# Fitting an antibody to the RelE toxin

How can one binding surface accommodate oily side chains, exposed backbone and charges of both signs? That was the problem posed by this site on RelE, an addiction module toxin from Pseudomonadota. Covering nonpolar surface is generally favorable, but polar groups stripped of water need new partners.

The binder was an antibody Fv, with three complementarity-determining regions (CDRs) on each chain. All structures here were modelled, and every verdict on binding is a prediction drawn from them, not a measurement.

Target sequence: MPEKKPLEWSPRAQRNIESIRDYIAVDNPVAAQSVLGEIRRVAESLRNFPMMGHAGERVGTRELVLSKYPYTLIYRLTPKKIGIVAVTHQSRKYLS

Starting design: VH: EVQLVESGGGLVKPGGSLKLSCAASGFLFSKLVMSWVRQSPEKRLEWVATINRDGSKKYYPDSVKGRFTISRDNAKNTLYLQMSSLRSDDTAIYYCTRLNYYETAMVYWGQGTILTVSS VL: DIVVTQSPKFMSTSAGDRVSITCKARQDVKYSFNWYQQKPGQSPKLLIYRASNRHTGVPDRFTGSGSGTDFTLTISSVQSEDVADYFCQQDYRFPETFGAGTKLELK

Here is the predicted structure of the unmutated complex.
């Protein structure tokens, strides 16, 4: 296998994770920890399998849907790195 | 212990109006998405309304849109469903439901309150 | 609207049997699919969320499987307390929609 690309989190993706954590942790800090752990674990898997996601809605992005929790990782794959651009709620029914 | 207790059901003539209430306890009500689901006499389940945490976004199926209004009073831990222009096919048990913290699945259901719309 | 078709409508079985209930969504709903149990005289209760995750307190004889459009609830060894109506639900897009239900009875 080629050398694994570094995984980087954009400022937006960092804010998304913090918002998800804070939203859940008010009443359920254990669930918040589990969700964040799964998000990080799935993102790390992209270093081994960078094409695991599907082509995203925006040109140049890819999307990886989490099976355990209703979140989607939006990322860019470049020759040098894997950039996590955003973490969003999968269903989009609560987004405009 | 999570509790959801619906009230306000009754017998109403077609074209009438009624407001349902759901008293919530055992959780931080203002931090959770809430929904109403109804069950017909034939036992069919139909989602009828969802409201986000602060009440700023409300969602309805076409079957009730324009006739039903979901609302919440976070200071009183109470969810409401205002129903108007009622029809016979609105006859159902109405359940108050709470979603989980990541806004999926209806984890808790109240016991329901019965609405009957009949001449 | 995403129509969800549930089968069978009725199921009569013996205690200890393995039974399966199937739901099909008309569109891909990913993992956004739930199962509920409604015992006689009671409100629905969540059994399975996101296709395969048991809600707290649900016995391990209940197994949810599938993704996309085809979903199955399996009860590996039916018990007398499992007599109920079972409903599936997609919660991927509004309007959230339910299957018509399956009534499980014991012989």
């Amino acid at each position: 296998m080629p050398e694994k690309k570094p995984l980087e989190w954009s400022p937006r993706a960092q804010r998304n994770i913090e918002s998800i954590r804070d939203y859940i942790a008010v009443d359920n800090p254990v669930a918040a920890q589990s969700v964040l752990g799964e998000i990080r674990r799935v993102a790390e898997s992209l270093r081994n399998f960078p094409m695991m996601g599907h082509a995203g809605e925006r040109v140049g992005t890819r999307e990886l849907v989490l099976s355990k929790y209703p979140y989607t990782l939006i990322y860019r794959l470049t020759p040098k790195k894997i950039g996590i651009v955003a973490v969003t709620h999968q269903s989009r029914k609560y987004l405009s | 212990e999570v509790q959801l207790v619906e009230s306000g059901g009754g017998l109403v003539k077609p074209g009438g109006s009624l407001k349902l209430s759901c008293a919530a306890s055992g959780f931080l009500f203002s931090k959770l998405v809430m929904s109403w689901v109804r069950q017909s006499p034939e036992k069919r389940l139909e989602w009828v309304a969802t409201i986000n945490r602060d009440g700023s976004k409300k969602y309805y199926p076409d079957s009730v849109k324009g006739r039903f209004t979901i609302s919440r009073d976070n200071a009183k831990n109470t969810l409401y469903l205002q129903m108007s222009s009622l029809r016979s096919d609105d006859t159902a048990i109405y359940y108050c439901t709470r979603l989980n913290y990541y806004e999926t699945a209806m984890v808790y259901w109240g016991q329901g309150t019965i609405l009957t719309v009949s001449s | 609207d995403i129509v969800v078709t549930q089968s069978p409508k009725f199921m009569s079985t013996s205690a200890g049997d393995r039974v399966s209930i199937t739901c099909k969504a008309r569109q891909d709903v990913k993992y956004s699919f739930n199962w509920y149990q409604q015992k006689p005289g009671q409100s629905p209760k969540l059994l399975i969320y996101r296709a395969s995750n048991r809600h707290t307190g649900v016995p391990d004889r209940f197994t949810g499987s599938g993704s996309g459009t085809d979903f199955t609830l399996t009860i590996s060894s039916v018990q007398s307390e499992d007599v109920a109506d079972y409903f599936c639900q997609q919660d991927y897009r509004f309007p959230e929609t339910f299957g018509a239900g399956t009534k499980l009875e014991l012989k």

Numbering is sequential along each chain rather than following an antibody scheme. Each step was compared with the working design, the best found up to then.

## CDR-H3 and the neighboring loops

Step 1 changed heavy-chain tyrosine 101 to arginine and light-chain serine 32 to leucine, and predicted affinity was lower. The CDR-H3 tyrosine had rested against target Asp27 and Asn28, while the CDR-L1 serine hydrogen-bonded to target Gln90. Leucine's side chain cannot make that bond, but the variant could not be placed reliably, so its contacts were unknown.

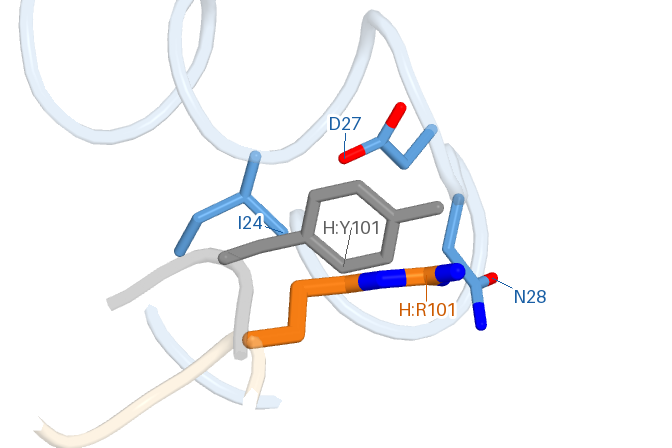
Heavy-chain tyrosine 101 to arginine, with the old side chain gray, the new one orange, and target Ile24, Asp27 and Asn28 blue. Each close-up shows one of several predicted models, with close polar atoms joined by dashes; the text follows the consensus of the predictions, so the two can differ.

Step 2, heavy-chain arginine 53 to methionine with light-chain arginine 50 to tyrosine, underperformed in silico. The first arginine, in CDR-H2, had touched target Tyr23. The second, in CDR-L2, had lain against target Tyr69 and Pro70 and hydrogen-bonded to target Gln90 and the backbone of Leu66 and Ser67. No dependable pose showed what replaced these contacts.

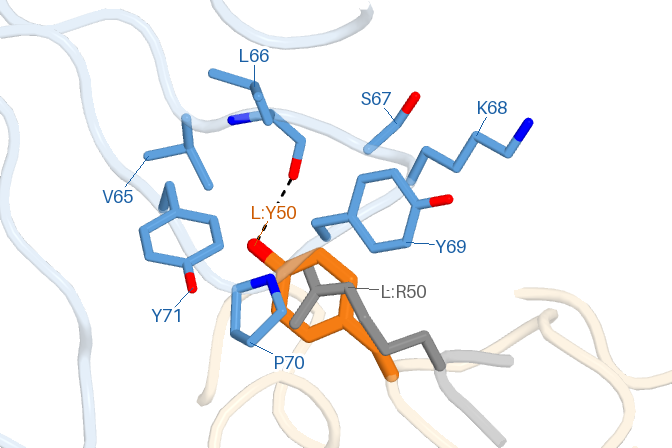
Light-chain arginine 50 to tyrosine, beside target Val65 through Tyr71.

In step 3, heavy-chain tyrosine 101 to glutamine joined heavy-chain tyrosine 102 to proline, and the modelled interface deteriorated. Heavy-chain Tyr102 had nestled among target Ile24, Val35, Tyr69, Pro70 and Tyr71, its backbone hydrogen-bonding to target His89. The new pose was uncertain, but losing both rings and constraining the backbone plausibly disrupted this packing.

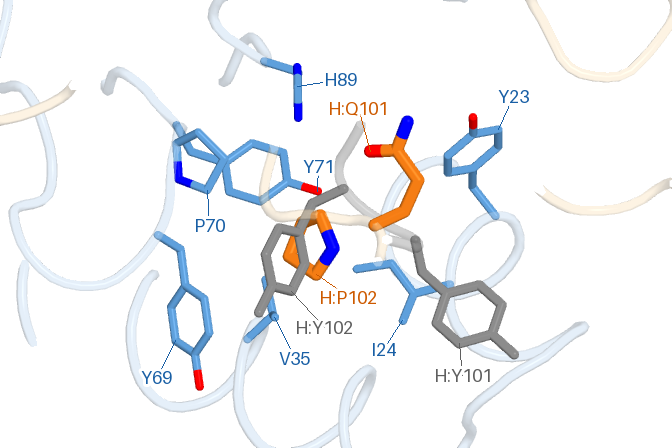
Heavy-chain tyrosine 101 to glutamine and tyrosine 102 to proline, near target Tyr23, Ile24, Tyr69 and His89.

Step 4 paired heavy-chain tyrosine 102 to valine with light-chain lysine 30 to serine and gave lower predicted affinity. The CDR-L1 lysine had contacted target Gln90. Valine, though hydrophobic, may have been too short to fill the tyrosine's place; there was no trustworthy pose to confirm this.

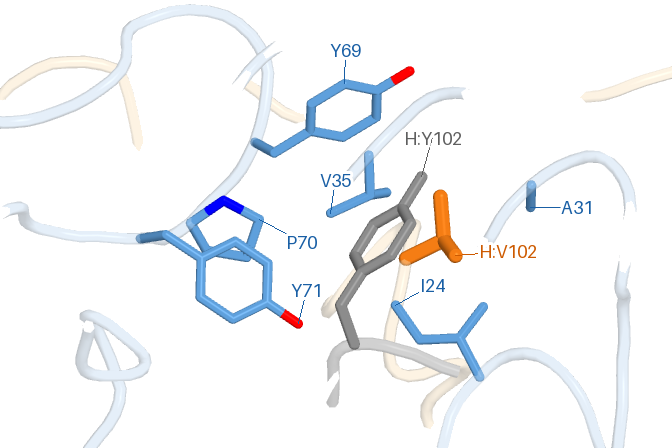
Heavy-chain tyrosine 102 to valine, among target Ile24, Val35, Tyr69 and Tyr71.

## Around target Tyr94 and Pro70

Step 5 changed heavy-chain valine 33 to tryptophan and light-chain phenylalanine 94 to tryptophan, leaving predicted affinity about the same. Both original residues had touched target Tyr94, and the phenylalanine also met target Lys93. The new CDR-H1 ring only grazed target Tyr23 and Lys93, while the CDR-L3 ring lay against target Arg92. Heavy-chain Thr50, Tyr59 and Glu103 also lost contact with target Tyr94. Extra bulk brought no net benefit, and the starting sequence remained the working design.

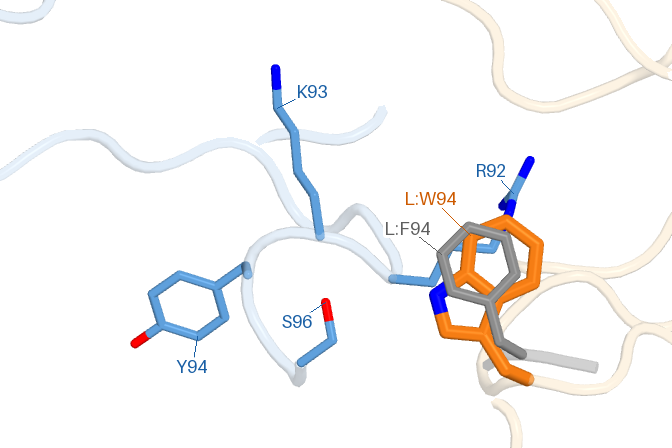
Light-chain phenylalanine 94 to tryptophan, beside target Arg92, Lys93 and Tyr94.

Step 6, heavy-chain tyrosine 59 to serine with light-chain arginine 50 to valine, outperformed in silico, and both changes were kept. The CDR-H2 serine gave up the contact with target Tyr94. Valine retained contact with target Pro70 but none of the arginine's hydrogen bonds. Elsewhere, light-chain Tyr31 and Tyr92 gained backbone hydrogen bonds to target Gln90 and Arg92, respectively. Since tyrosine at light-chain position 50 had accompanied a decline, a compact residue may have let the light chain settle better.

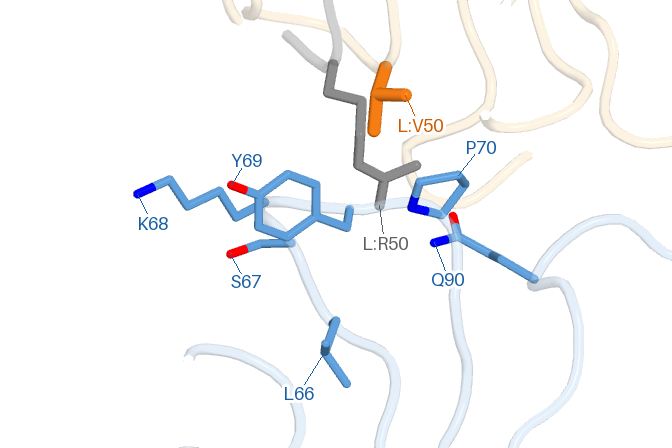
Light-chain arginine 50 to valine, near target Leu66 through Pro70 and Gln90.

## CDR-L3 and the heavy-chain rim

With heavy-chain asparagine 100 to proline and light-chain tyrosine 92 to isoleucine in step 7, predicted affinity was far lower. The CDR-H3 asparagine had only brushed target Tyr23, whereas the CDR-L3 tyrosine lay along target Ser91 and Arg92, hydrogen-bonding to the latter. With no reliable pose, lost tyrosine contacts and a distorted CDR-H3 both remained possible causes.

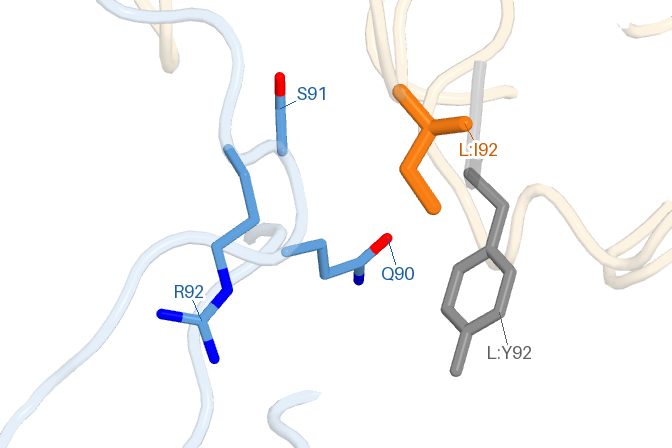
Light-chain tyrosine 92 to isoleucine, beside target Gln90, Ser91 and Arg92.

Step 8 combined heavy-chain leucine 32 to asparagine with light-chain glutamate 96 to alanine and underperformed in silico. The CDR-H1 leucine had scarcely reached target Tyr23, but the CDR-L3 glutamate formed a salt bridge with target Lys93. Removing that charge partner was a plausible cost, though the new arrangement was unresolved.

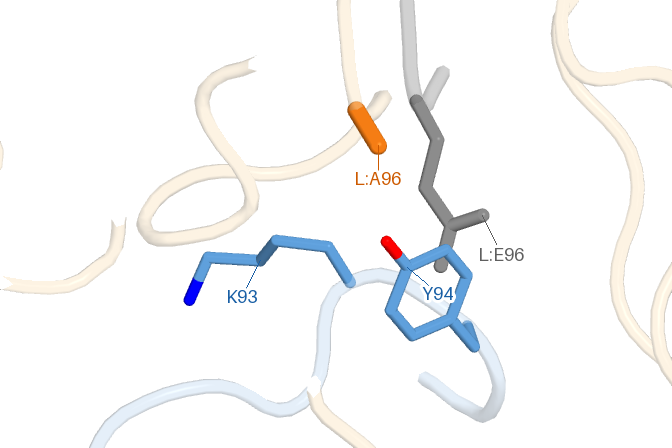
Light-chain glutamate 96 to alanine, near target Lys93 and Tyr94.

Step 9 changed heavy-chain leucine 28 to tyrosine and heavy-chain asparagine 100 to methionine, and the modelled interface deteriorated sharply. The CDR-H1 leucine had contacted target Val26, and the asparagine had skimmed target Tyr23. These modest contacts did not explain so large a decline, and no convincing pose emerged.

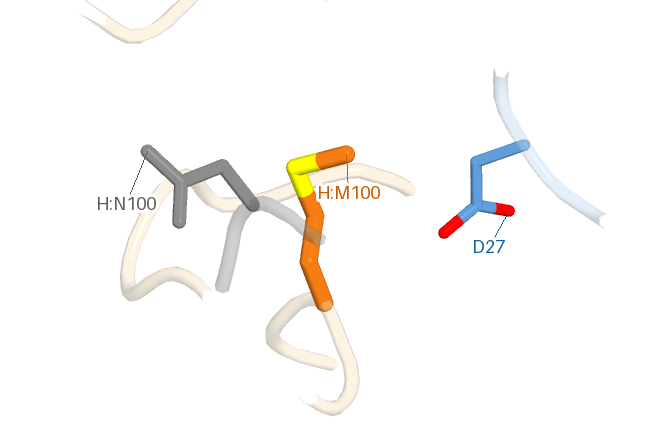
Heavy-chain asparagine 100 to methionine, near target Asp27.

Step 10, light-chain asparagine 53 to serine with light-chain tyrosine 92 to glutamine, lowered predicted affinity. The CDR-L2 asparagine had made only glancing contact with target Lys68. Glutamine can hydrogen-bond but lacks the ring that lay along target Ser91 and Arg92. Although its placement was uncertain, this result and step 7 suggested that the ring mattered.

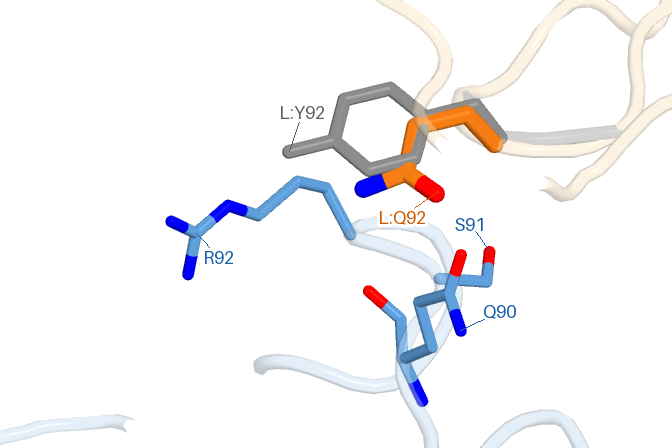
Light-chain tyrosine 92 to glutamine, laid onto the earlier design's pose beside target Gln90, Ser91 and Arg92.

## Along target Gln90 to Tyr94

In step 11, heavy-chain valine 33 to serine and light-chain serine 32 to arginine together underperformed in silico. By then, the valine only grazed target Tyr23, and the original serine only brushed target Gln90 and Ser91. The variant had no secure pose, but arginine, like leucine before it, may have been too large for light-chain position 32.

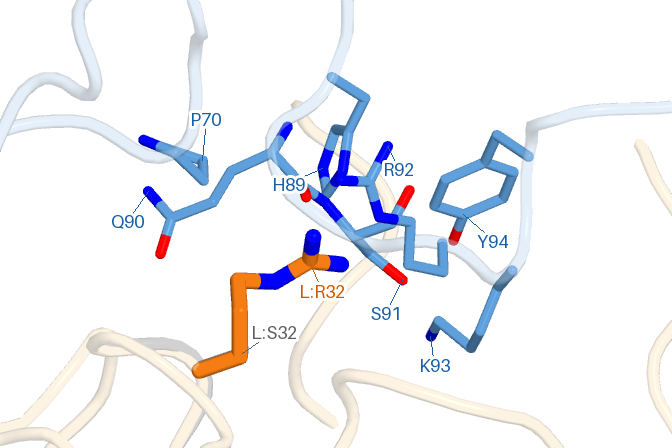
Light-chain serine 32 to arginine, laid onto the earlier design's pose near target Pro70 and His89 through Tyr94.

Step 12 changed heavy-chain valine 33 to methionine and light-chain arginine 93 to serine; predicted affinity was higher, and both entered the working design. Methionine reached target Tyr94, perhaps because it is longer than valine or serine and more flexible than tryptophan. The CDR-L3 arginine had pressed against target Arg92, so a serine that merely skimmed target Ser91 and Lys93 probably relieved charge repulsion. Light-chain Ser32 regained hydrogen bonding to target Gln90, while light-chain Tyr92 lost a hydrogen bond to target Arg92.

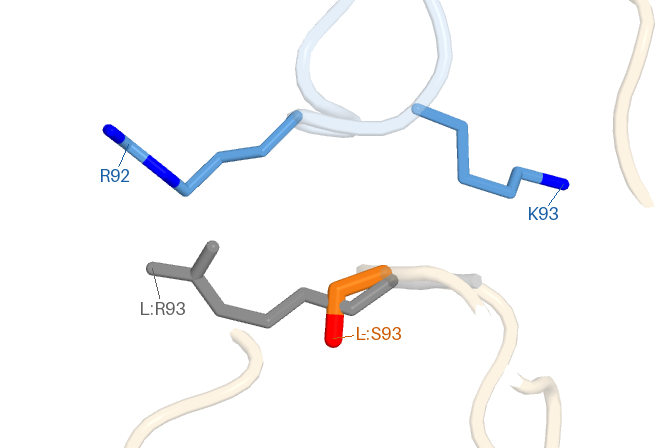
Light-chain arginine 93 to serine, beside target Arg92 and Lys93.

Step 13 paired light-chain lysine 30 to arginine with light-chain phenylalanine 94 to leucine, and the modelled interface deteriorated. Arginine kept the contact with target Gln90 but lost target Val65, while leucine still touched target Lys93. Light-chain Asp91 gained a salt bridge to that lysine, but light-chain Ser32 lost a hydrogen bond to target Gln90. The new charge pair apparently did not offset the losses.

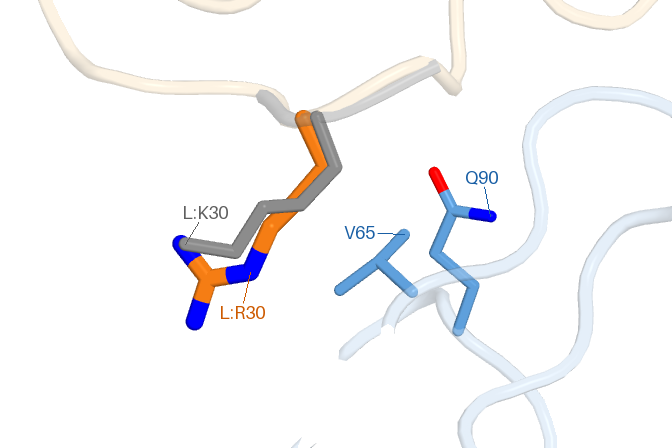
Light-chain lysine 30 to arginine, near target Val65 and Gln90.

## CDR-H3 and CDR-L1

With heavy-chain threonine 104 to asparagine and light-chain valine 29 to phenylalanine in step 14, the modelled interface improved, and both were carried forward. Asparagine preserved the contact with target Pro70, added target His89 and hydrogen-bonded to target Ser91. The valine had brushed target Gln90, whereas phenylalanine made no persistent contact. Nearby, heavy-chain Leu99 met target Lys93, and heavy-chain Tyr101 lost its packing against target Asp27, Asn28 and Ala31. The gain could have come from the new contacts or from indirect effects of either change.

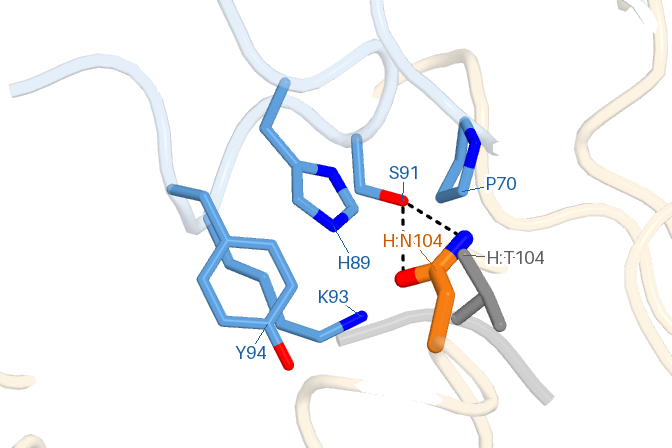
Heavy-chain threonine 104 to asparagine, among target Pro70, His89 and Ser91.

Step 15, heavy-chain tyrosine 101 to glutamine with light-chain serine 32 to arginine, greatly underperformed in silico. In the working design, the tyrosine lay against target Tyr23, Ile24 and Tyr94, with a backbone hydrogen bond to target Asp27, and the serine bonded to target Gln90. Lost aromatic packing and crowding may both have contributed, though the variant could not be positioned with confidence.

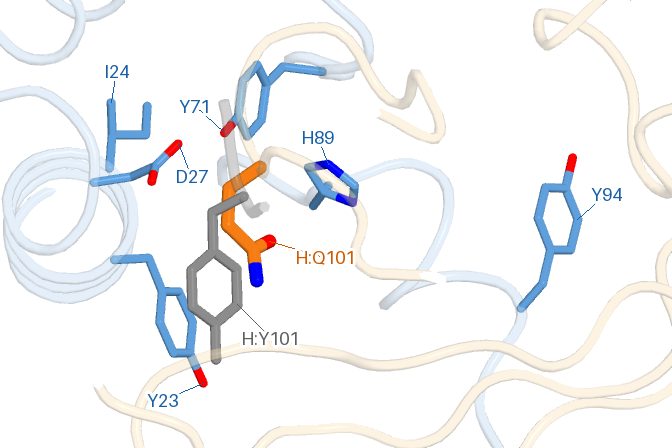
Heavy-chain tyrosine 101 to glutamine, among target Tyr23, Ile24, Asp27 and Tyr94.

Step 16 changed light-chain tyrosine 31 to phenylalanine and light-chain tyrosine 92 to arginine, and predicted affinity was much lower. The first tyrosine had covered target Val65, Leu66 and Ser67, and the second had touched target Gln90. No firm pose emerged, but light-chain position 92 had again lost its ring, this time for a charge that target Arg92 might repel.

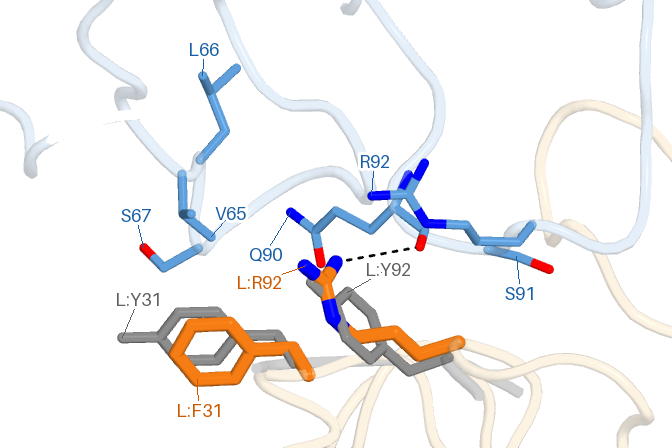
Light-chain tyrosine 31 to phenylalanine and tyrosine 92 to arginine, near target Val65 through Ser67 and Gln90 through Arg92.

Step 17 combined heavy-chain glutamate 103 to lysine with light-chain tyrosine 31 to asparagine; predicted affinity was far higher, and both were kept. The CDR-H3 glutamate had sat near target Asp27, another negative charge. Lysine only grazed target Pro70, suggesting relief of repulsion rather than a new salt bridge. Asparagine traded the ring's packing for hydrogen bonds to target Gln90 and the backbone of target Leu66, which phenylalanine's side chain could not offer. Heavy-chain Tyr101 also switched its backbone hydrogen bond from target Asp27 to His89.

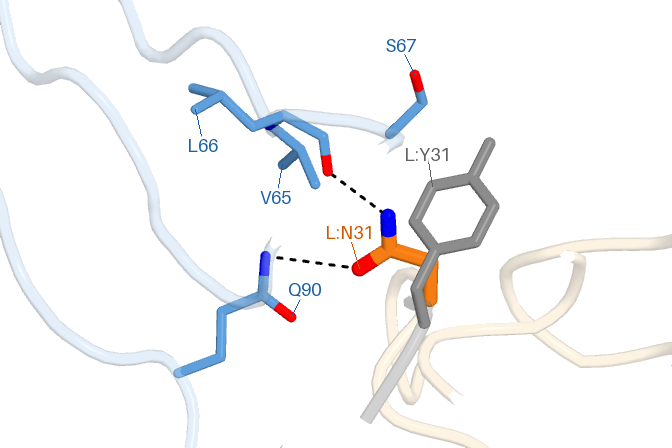
Light-chain tyrosine 31 to asparagine, beside target Val65, Leu66, Ser67 and Gln90.

## The whole interface

The best design overall carried the changes from steps 6, 12, 14 and 17. Its interface was confidently modelled, and its predicted affinity was far higher than at the start.

Final design: VH: EVQLVESGGGLVKPGGSLKLSCAASGFLFSKLMMSWVRQSPEKRLEWVATINRDGSKKSYPDSVKGRFTISRDNAKNTLYLQMSSLRSDDTAIYYCTRLNYYKNAMVYWGQGTILTVSS VL: DIVVTQSPKFMSTSAGDRVSITCKARQDFKNSFNWYQQKPGQSPKLLIYVASNRHTGVPDRFTGSGSGTDFTLTISSVQSEDVADYFCQQDYSFPETFGAGTKLELK

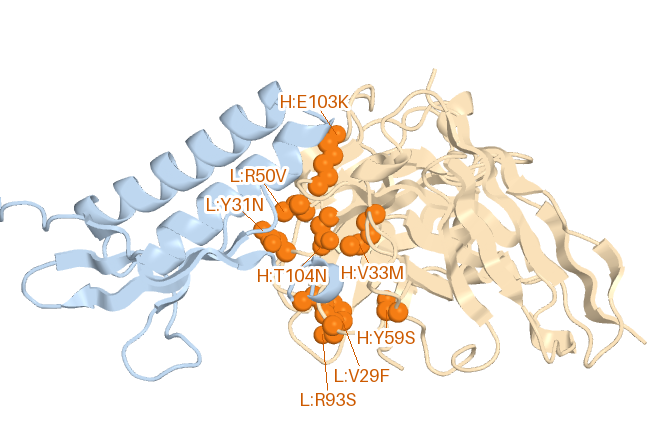
The final complex, with the target pale blue, the binder pale orange and side chains that differ from the start as orange spheres.

Because changes always came in pairs, preferences at single positions remained inferences. The predictions favored aromatic rings at heavy-chain positions 101 and 102, covering the patch around target Ile24, Val35, Tyr69 and Tyr71. Around that core, they favored flexible heavy-chain Met33 against target Tyr94, with compact light-chain Val50 and polar heavy-chain Asn104 against target Pro70.

Target Gln90 was best served by small hydrogen-bonding residues, light-chain Asn31 and Ser32, alongside the ring of light-chain Tyr92. The favored model also matched charges, pairing light-chain Asp91 and Glu96 with target Lys93, and heavy-chain Arg98 with target Asp27.

The predictions argued against removing those tyrosines or light-chain Glu96, enlarging light-chain Ser32, replacing heavy-chain Asn100 with proline or methionine, and leaving like charges beside target Asp27 or Arg92.